Side-chain recognition between a nanobody and a Lachnospiraceae amidohydrolase

The target, an amidohydrolase family protein from Lachnospiraceae or possibly one domain of it: MFWKICEIAAEVSLPLQCHTGMGQVIDTNILQLNNVIKNNPETKFVLLHCGFPWVDDLFSIVDGYPNLYPDLTWLPILSYTASKRVMHQLIEMSQIDKICWGCDTWTVEESYGSLLEFRFSLCSVLREKIEDGYLSVNNAKDIIDKILFDNAGKIYV

The starting binder, a nanobody: EVQLQASGGGLVQAGGSLRLSCAASRSIDDAFFLGWYRQAPGKQRELVASILMHDYLIYPDSVKGRFAISRDNAENTVYLQMNSLKPEDTAVYYCNTAYLRRGEFWGQGTQVTVSS

Computed backbone of the complex, before any changes:
């Protein structure tokens, strides 16, 4: 049954959104999806909440699967520190093309709250990397354009 | 579509000041990047001032302390105050904005010429 759902999502070119982490169910950490992701390479998997609080699971597999898309829309609201850590490490791992933000948010109220927290977290991360000399201003602008504009078109088209 | 109109350029003697204006056809409240770039003949376009997100002001060392970017959200206008101008500041100055889900937009530019 679930494998058929993955095949259908791939056929209609729609991402499959997976709630991961949050400590609500023992088997919601990202590593529990490894076999599903591995065996469905044509299916796009959007990992809601990045597996919080187990965000290290994301880093263990994100580079190995081109069809994995960490969703950061709500992560800054859940934990400012975790959101910054995930952003820092995804930038360093060259995984910014996979970052999903706001791709499927419908309500204005959800957009405002998540956007404000995400802007604050992202700005803090980029400022730190510019001040450390890791990124140029133009690099940071390109990262913002990808995360807040370009990626949505590539993931959900 | 966002249209940007840059103005305020002109001829000024070294040590002088100019204030550039960039009027936007859309509210700048929700822009995540507001910037001024310049391009001298035969050179690549370079950043000279920016506001990243709400309040992160960034200047290259070549203009730091002499140039100041600011915004007037009520007038949908971005400003560049240029003080202590030098002949090497001579260029066409372009304003730039970026918006969530709309992308990036550029003005046509305004010429600044600093005579020695």
């Amino acid at each position: 049954m679930f494998w058929k759902i993955c095949e259908i999502a791939a056929e209609v070119s729609l991402p499959l959104q997976c709630h991961t982490g949050m400590g609500q169910v023992i088997d919601t950490n990202i590593l529990q999806l490894n076999n599903v992701i591995k065996n469905n390479p044509e299916t796009k998997f959007v990992l809601l909440h990045c597996g919080f609080p187990w965000v290290d699971d994301l880093f263990s597999i994100v580079d190995g699967y081109p069809n994995l898309y960490p969703d950061l829309t709500w992560l800054p609201i859940l934990s400012y520190t975790a959101s910054k850590r995930v952003m820092h490490q995804l930038i360093e791992m060259s995984q910014i093309d996979k970052i999903c933000w706001g791709c499927d948010t419908w309500t204005v109220e959800e957009s405002y709250g998540s956007l404000l927290e995400f802007r604050f977290s992202l700005c803090s991360v980029l400022r730190e990397k510019i001040e450390d000399g890791y990124l140029s201003v133009n690099n940071a602008k390109d990262i913002i354009d990808k995360i807040l504009f370009d990626n949505a078109g590539k993931i959900y088209v | 579509e966002v249209q940007l109109q840059a103005s305020g350029g002109g001829l000024v003697q070294a040590g002088g000041s100019l204030r550039l204006s960039c009027a936007a056809s859309r509210s700048i409240d929700d822009a995540f990047f507001l910037g001024w770039y310049r391009q001298a003949p035969g050179k690549q376009r370079e950043l000279v001032a920016s506001i990243l997100m709400h309040d992160y002001l960034i200047y290259p060392d070549s203009v730091k302390g002499r140039f100041a970017i600011s915004r007037d959200n009520a007038e949908n206008t971005v400003y560049l105050q240029m003080n202590s101008l030098k002949p090497e500041d001579t260029a066409v100055y372009y304003c730039n904005t970026a918006y969530l889900r709309r992308g990036e937009f550029w003005g046509q530019g305004t010429q600044v010429t600093v005579s020695s």

The site is mostly helical. It offers nonpolar side chains such as Leu115, Val137, Ile144 and Leu148 among charged ones such as Arg119, Arg127, Lys141 and Asp145, beside a loop carrying Trp101 and Gly102. Numbering is sequential along each chain and follows no antibody scheme. All structures and binding outcomes here are computed, not measured. Each design is made from, and compared with, the best design so far.

The first design makes the swap F33Y in CDR1, where the binder's Phe33 rests against target Lys141. All told, the variant is predicted to bind more weakly. It finds no reliable placement, but since tyrosine adds only a hydroxyl, that group seems hard to accommodate here.

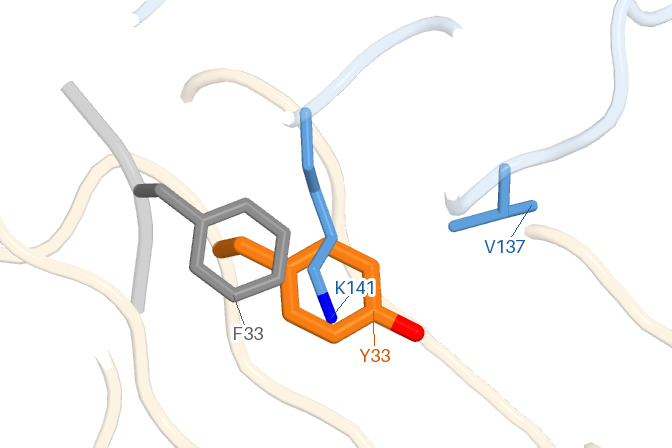
F33Y beside target Val137 and Lys141, with the old side chain gray, the new one orange and target residues blue. Only one of the repeated predictions is pictured each time, with dashes for its possible hydrogen bonds; the discussion ignores those that don't recur across predictions.

Y56V+L100I changes CDR2's Tyr56, which lies against target Arg127, and CDR3's Leu100, which meets target Trp101, Leu115 and Leu148. The binder bearing both is expected to stick less well. Its position is uncertain; both new side chains branch near the backbone, and either may fit its surface poorly.

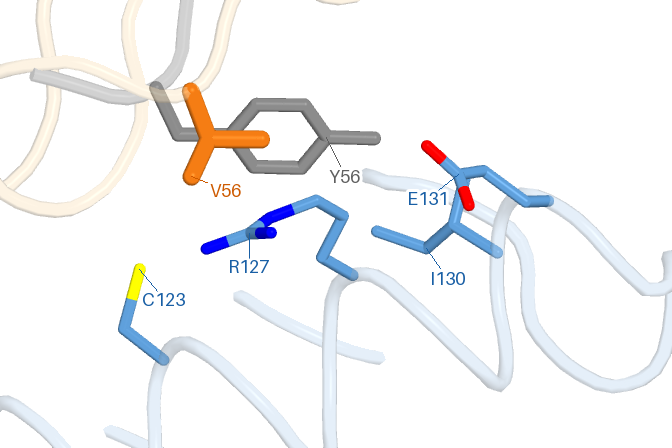
Y56V with target Cys123, Arg127, Ile130 and Glu131.

F33L returns to the binder ring beside target Lys141. Following this swap, the complex shows impaired binding in the model. No dependable arrangement emerges, though the result suggests that a nonpolar side chain alone is not enough and the flat ring matters.

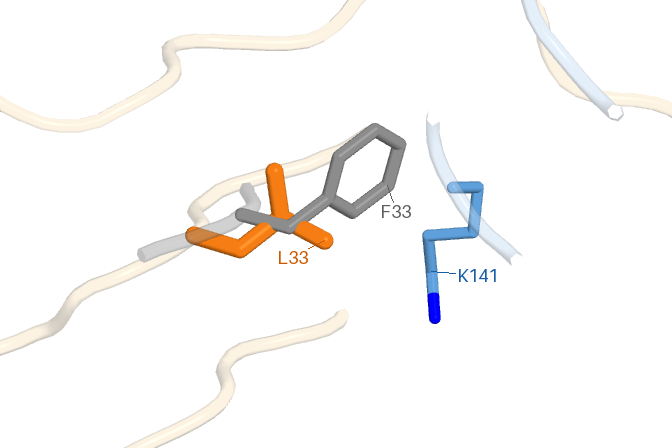
F33L with target Lys141.

F32V+L100Y replaces the binder's Phe32, which contacts target Ile144, Asp145 and Leu148, along with Leu100 beside target Trp101. In this variant, the predicted bond with the target is weaker. The docking is unresolved, so lost bulk at 32 and an added hydroxyl at 100 both remain possible causes.

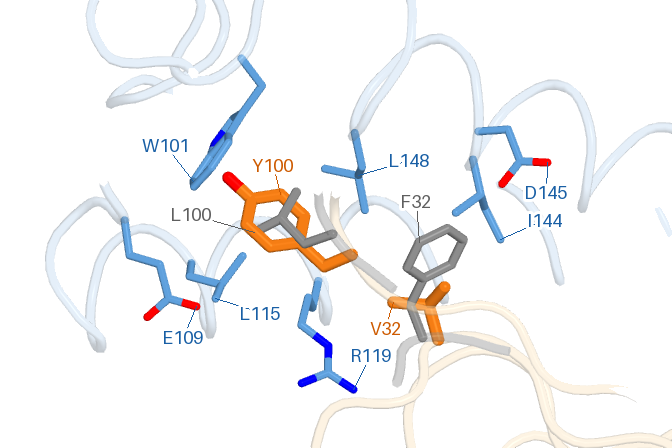
L100Y and F32V with target Trp101, Leu115, Ile144, Asp145 and Leu148.

F32L+G103E alters the same CDR1 ring and the binder's Gly103, which grazes target Phe149. The computed result is rough parity with the best design so far, which is retained. Leu32 holds only target Ile144, and Glu103 finds no lasting partner. The binder shifts, bringing its Phe33 onto target Val137 and its Ile58 onto target Ile130, which may offset the losses.

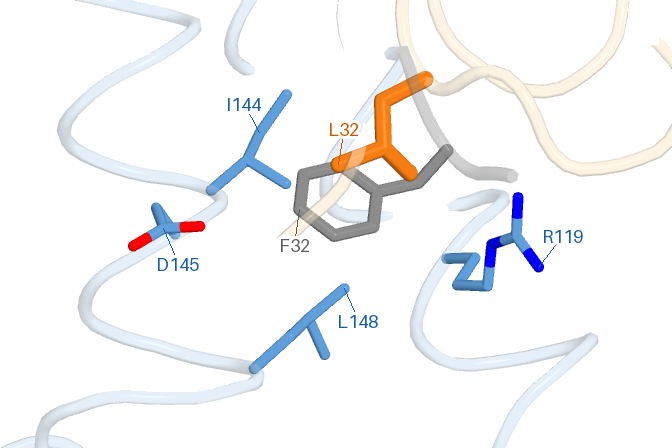
F32L with target Arg119, Ile144, Asp145 and Leu148.

F33Y+R102G changes the ring on target Lys141 and the binder's Arg102, which only brushes target Phe149. This design is predicted to bind more loosely and has no settled placement. Tyr33 fares poorly on its own, so little can be inferred about the glycine.

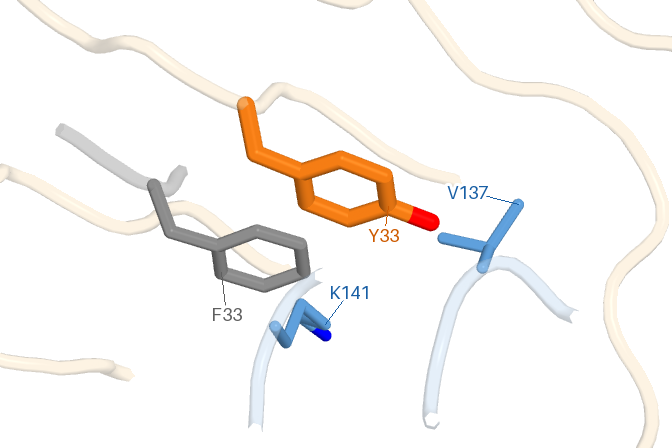
F33Y with target Val137 and Lys141.

Y99L+L100F changes neighbors in CDR3: Tyr99, which has no consistent target contact, and Leu100, against target Trp101, Leu115 and Leu148. All told, the variant is predicted to bind more strongly, and both swaps are carried forward. Phe100 keeps the same partners, while Leu99 remains disengaged. A larger ring plausibly fills this nonpolar patch better, although the two swaps are not separated.

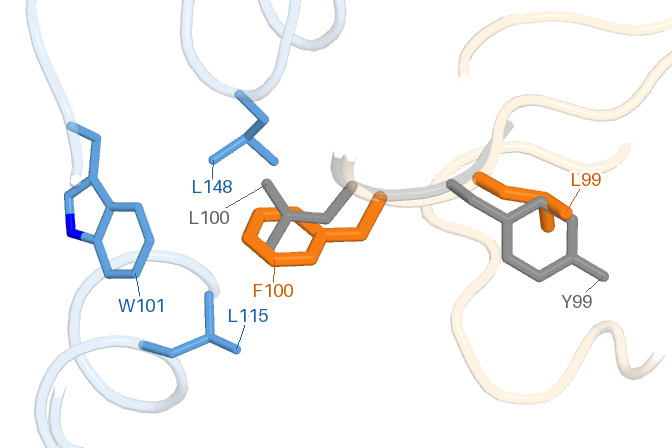
L100F and Y99L with target Trp101, Leu115 and Leu148.

L52I+G103R changes CDR2's Leu52, in contact with target Ile144, and Gly103 at the edge of target Phe149. The binder bearing them is expected to stick less well than the best design so far. Arg103 reaches target Phe149 and forms a salt bridge with target Asp150, but Ile52 only skims the target, and the binder's Arg101 loses its hydrogen bond to target Gly102. These losses may outweigh the new charge pair.

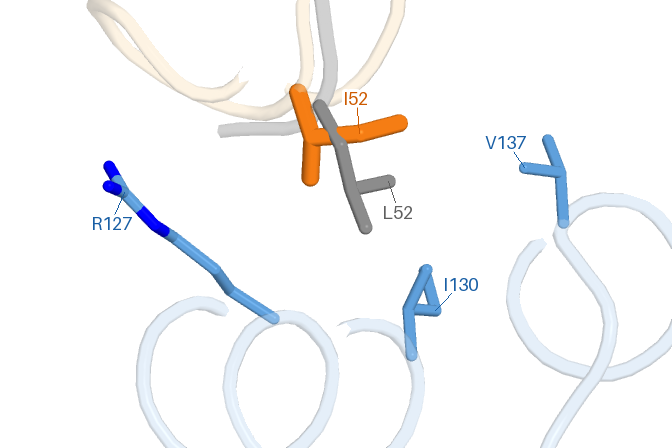
L52I with target Arg127, Ile130 and Val137, the old binder laid onto the new pose.

Y56K+R101I replaces the binder's Tyr56, on target Arg127, and its Arg101, which hydrogen-bonds to the target's Gly102 backbone and pairs with target Glu110. Following these swaps, modelled binding is severely impaired, and the placement is unreliable. Lysine would put like charge near target Arg127, and isoleucine cannot make arginine's polar side-chain contacts; either could be costly.

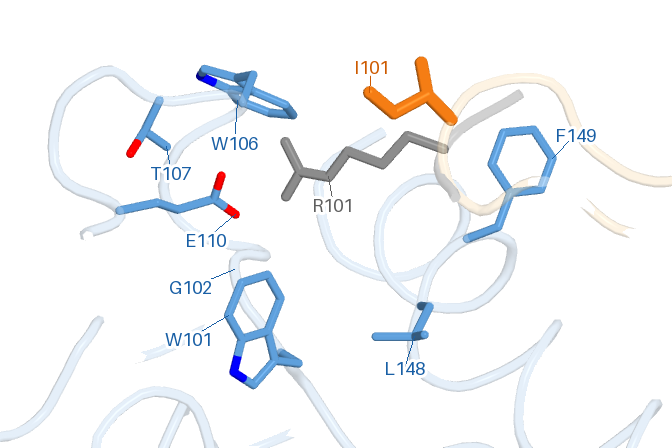
R101I with target Trp101, Gly102 and Glu110, the variant laid onto the earlier design's pose.

S50R+R102K changes two lightly engaged binder residues, Ser50 near target Val137 and Arg102 near target Phe149. The predicted bond with the target is much weaker. Without a trustworthy structure the cause is open, but a long cation at 50 could crowd the interface or repel target Lys141.

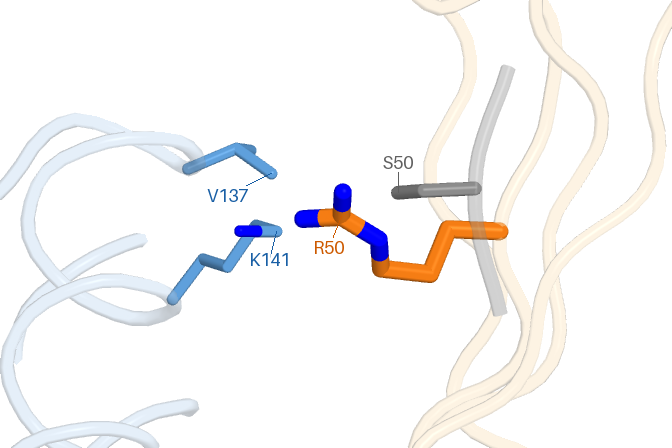
S50R with target Val137 and Lys141.

H54P replaces CDR2's His54, which by now makes only glancing contact with target Arg119. The computed result is a large gain, and the swap is kept. Pro54 has no persistent target contact itself. Instead, the binder's Phe32 gains target Leu115 and Phe118, and its Asp29 makes a backbone hydrogen bond to target Arg119, while its Tyr37 gives up bonds to target Asn138 and Lys141. The effect appears indirect: proline may stiffen CDR2, or removing histidine may let CDR1 settle closer.

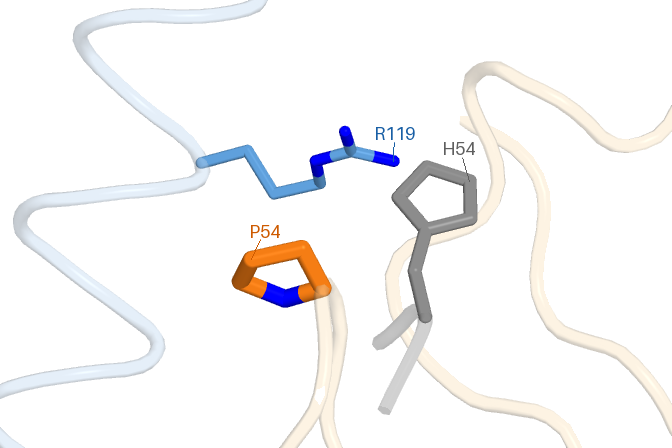
H54P with target Arg119.

F33Y+I58L changes the binder's Phe33, now against target Lys141 and Ile144, and Ile58, against target Val137. This design is predicted to bind far more loosely. Tyr33 hydrogen-bonds to target Asp145 and Leu58 adds target Ile130, but the binder loses the hydrogen bonds from Asn96 to target Lys141 and from Arg101 to target Gly102. The new contacts seem to come at the expense of established ones.

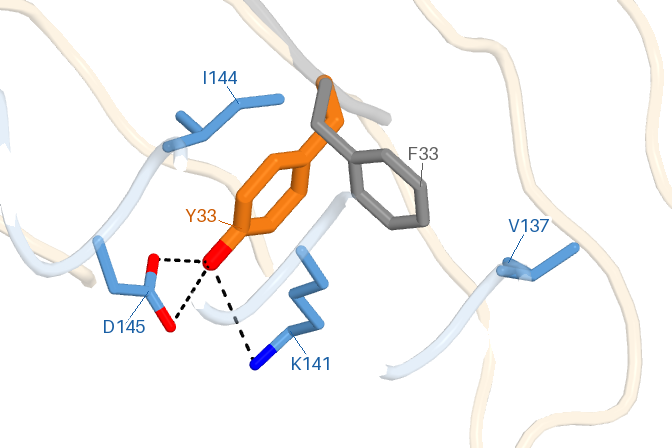
F33Y with target Val137, Lys141, Ile144 and Asp145.

Y56F+G103K changes the binder's Tyr56, lying on target Arg127 and Glu131, and Gly103 near target Phe149. All told, the variant is predicted to bind more strongly, and both swaps are carried forward. Phe56 keeps those partners and adds target Ile130, while Lys103 lies against target Phe149. Each may extend nonpolar contact, one by shedding a hydroxyl and the other through lysine's hydrocarbon stem, so neither earns sole credit.

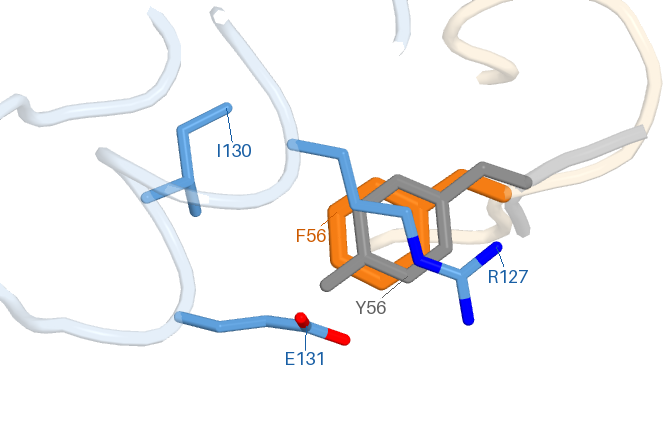
Y56F with target Arg127, Ile130 and Glu131.

F33Y+L99N alters the binder's Phe33, against target Val137 and Lys141, and Leu99, at the fringe of target Leu148. The binder bearing them is expected to stick far less well and cannot be placed with confidence. This fits the earlier results for Tyr33, though a polar asparagine near the target's leucine may contribute.

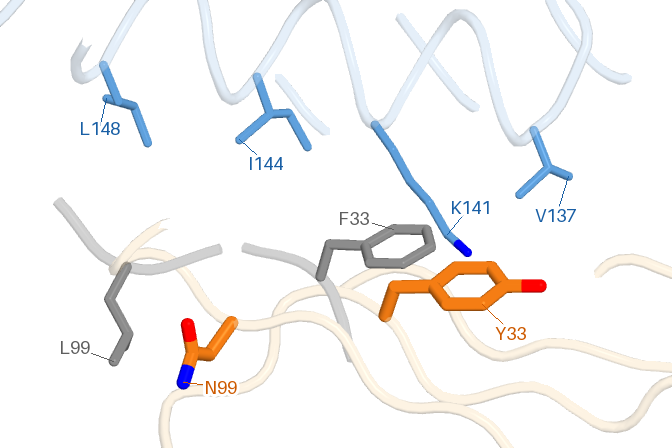
F33Y and L99N with target Val137, Lys141, Ile144 and Leu148.

F32Y+N96D changes the binder's Phe32, now nestled among target Leu115, Phe118, Arg119, Leu122, Cys123, Ile144 and Leu148, and Asn96, hydrogen-bonded to target Lys141. Following these swaps, modelled binding is greatly impaired. Asp96 makes a salt bridge with that lysine, but Tyr32 retains only target Ile144, and the binder's Asp29 and Asp30 lose contacts. The largely nonpolar pocket probably disfavors a hydroxyl, though the new charge may share the blame.

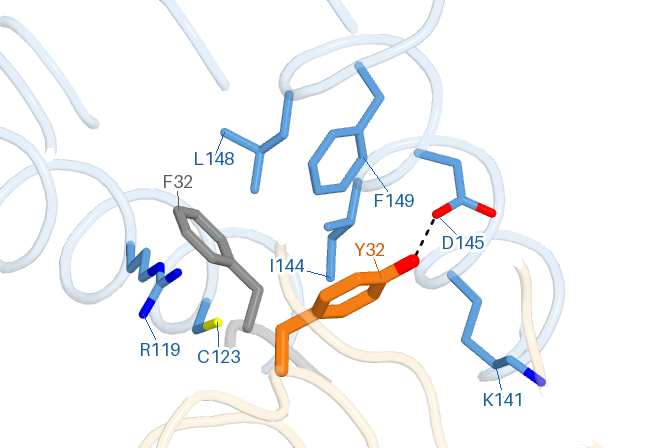
F32Y with target Arg119, Cys123, Lys141, Ile144 and Leu148.

F33H+F100L replaces the binder's Phe33, on target Val137 and Lys141, and Phe100, on target Trp101, Leu115 and Leu148. The predicted bond with the target is much weaker. His33 keeps both partners, whereas Leu100 keeps target Leu148 but trades the others for Asp145. Lost nonpolar contact is a likely cause, and histidine's polarity may add to it.

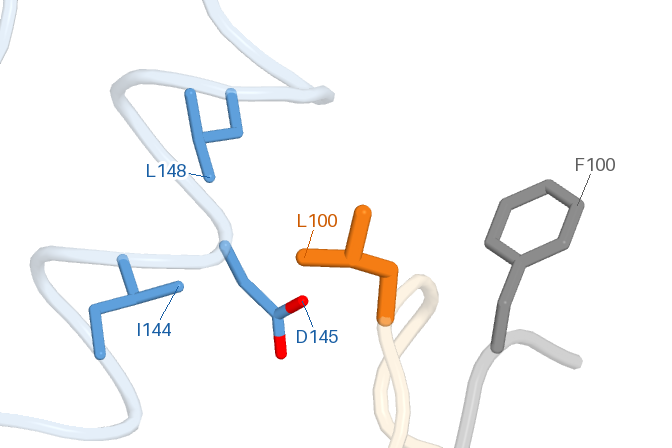
F100L with target Ile144, Asp145 and Leu148, the old binder laid onto the new pose.

The best design overall carries H54P+Y56F+Y99L+L100F+G103K. It has a confidently modelled interface and is predicted to bind far better than the starting nanobody.

Its sequence: EVQLQASGGGLVQAGGSLRLSCAASRSIDDAFFLGWYRQAPGKQRELVASILMPDFLIYPDSVKGRFAISRDNAENTVYLQMNSLKPEDTAVYYCNTALFRRKEFWGQGTQVTVSS

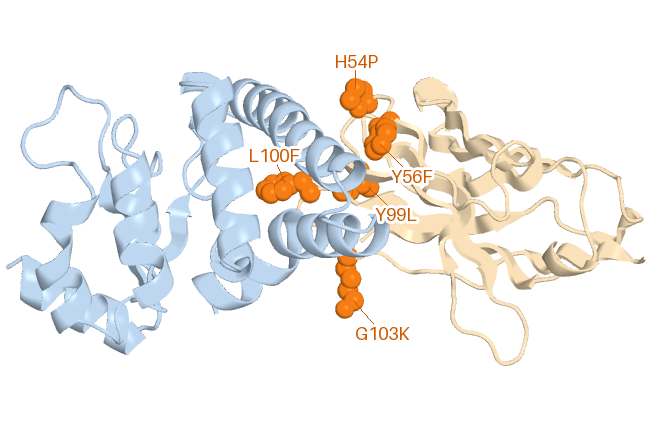
The final complex, with the target pale blue, the binder pale orange and side chains that differ from the start as orange spheres.

The predictions favor phenylalanine at the binder's main packing positions: 32 in the pocket lined by target Leu115, Phe118 and Ile144; 33 against target Val137 and Lys141; 56 along target Arg127 and Ile130; and 100 against target Trp101, Leu115 and Leu148. The evidence is most direct at 33, where tyrosine and leucine each lose as single swaps. At binder position 54 they clearly favor proline over histidine, apparently for its effect on neighboring contacts.

Around this core, the favored design keeps binder Leu52 and Ile58 for packing, Asn96 and Glu104 as partners for target Lys141, Arg101 for the target's Gly102 backbone, and Lys103 against target Phe149, though none is tested alone. The predictions argue against hydroxyls on the packing rings, and more tentatively against shrinking those rings or putting positive charge at binder positions 50 and 56. A new salt bridge or hydrogen bond does not appear to repay the loss of existing packing and polar anchors.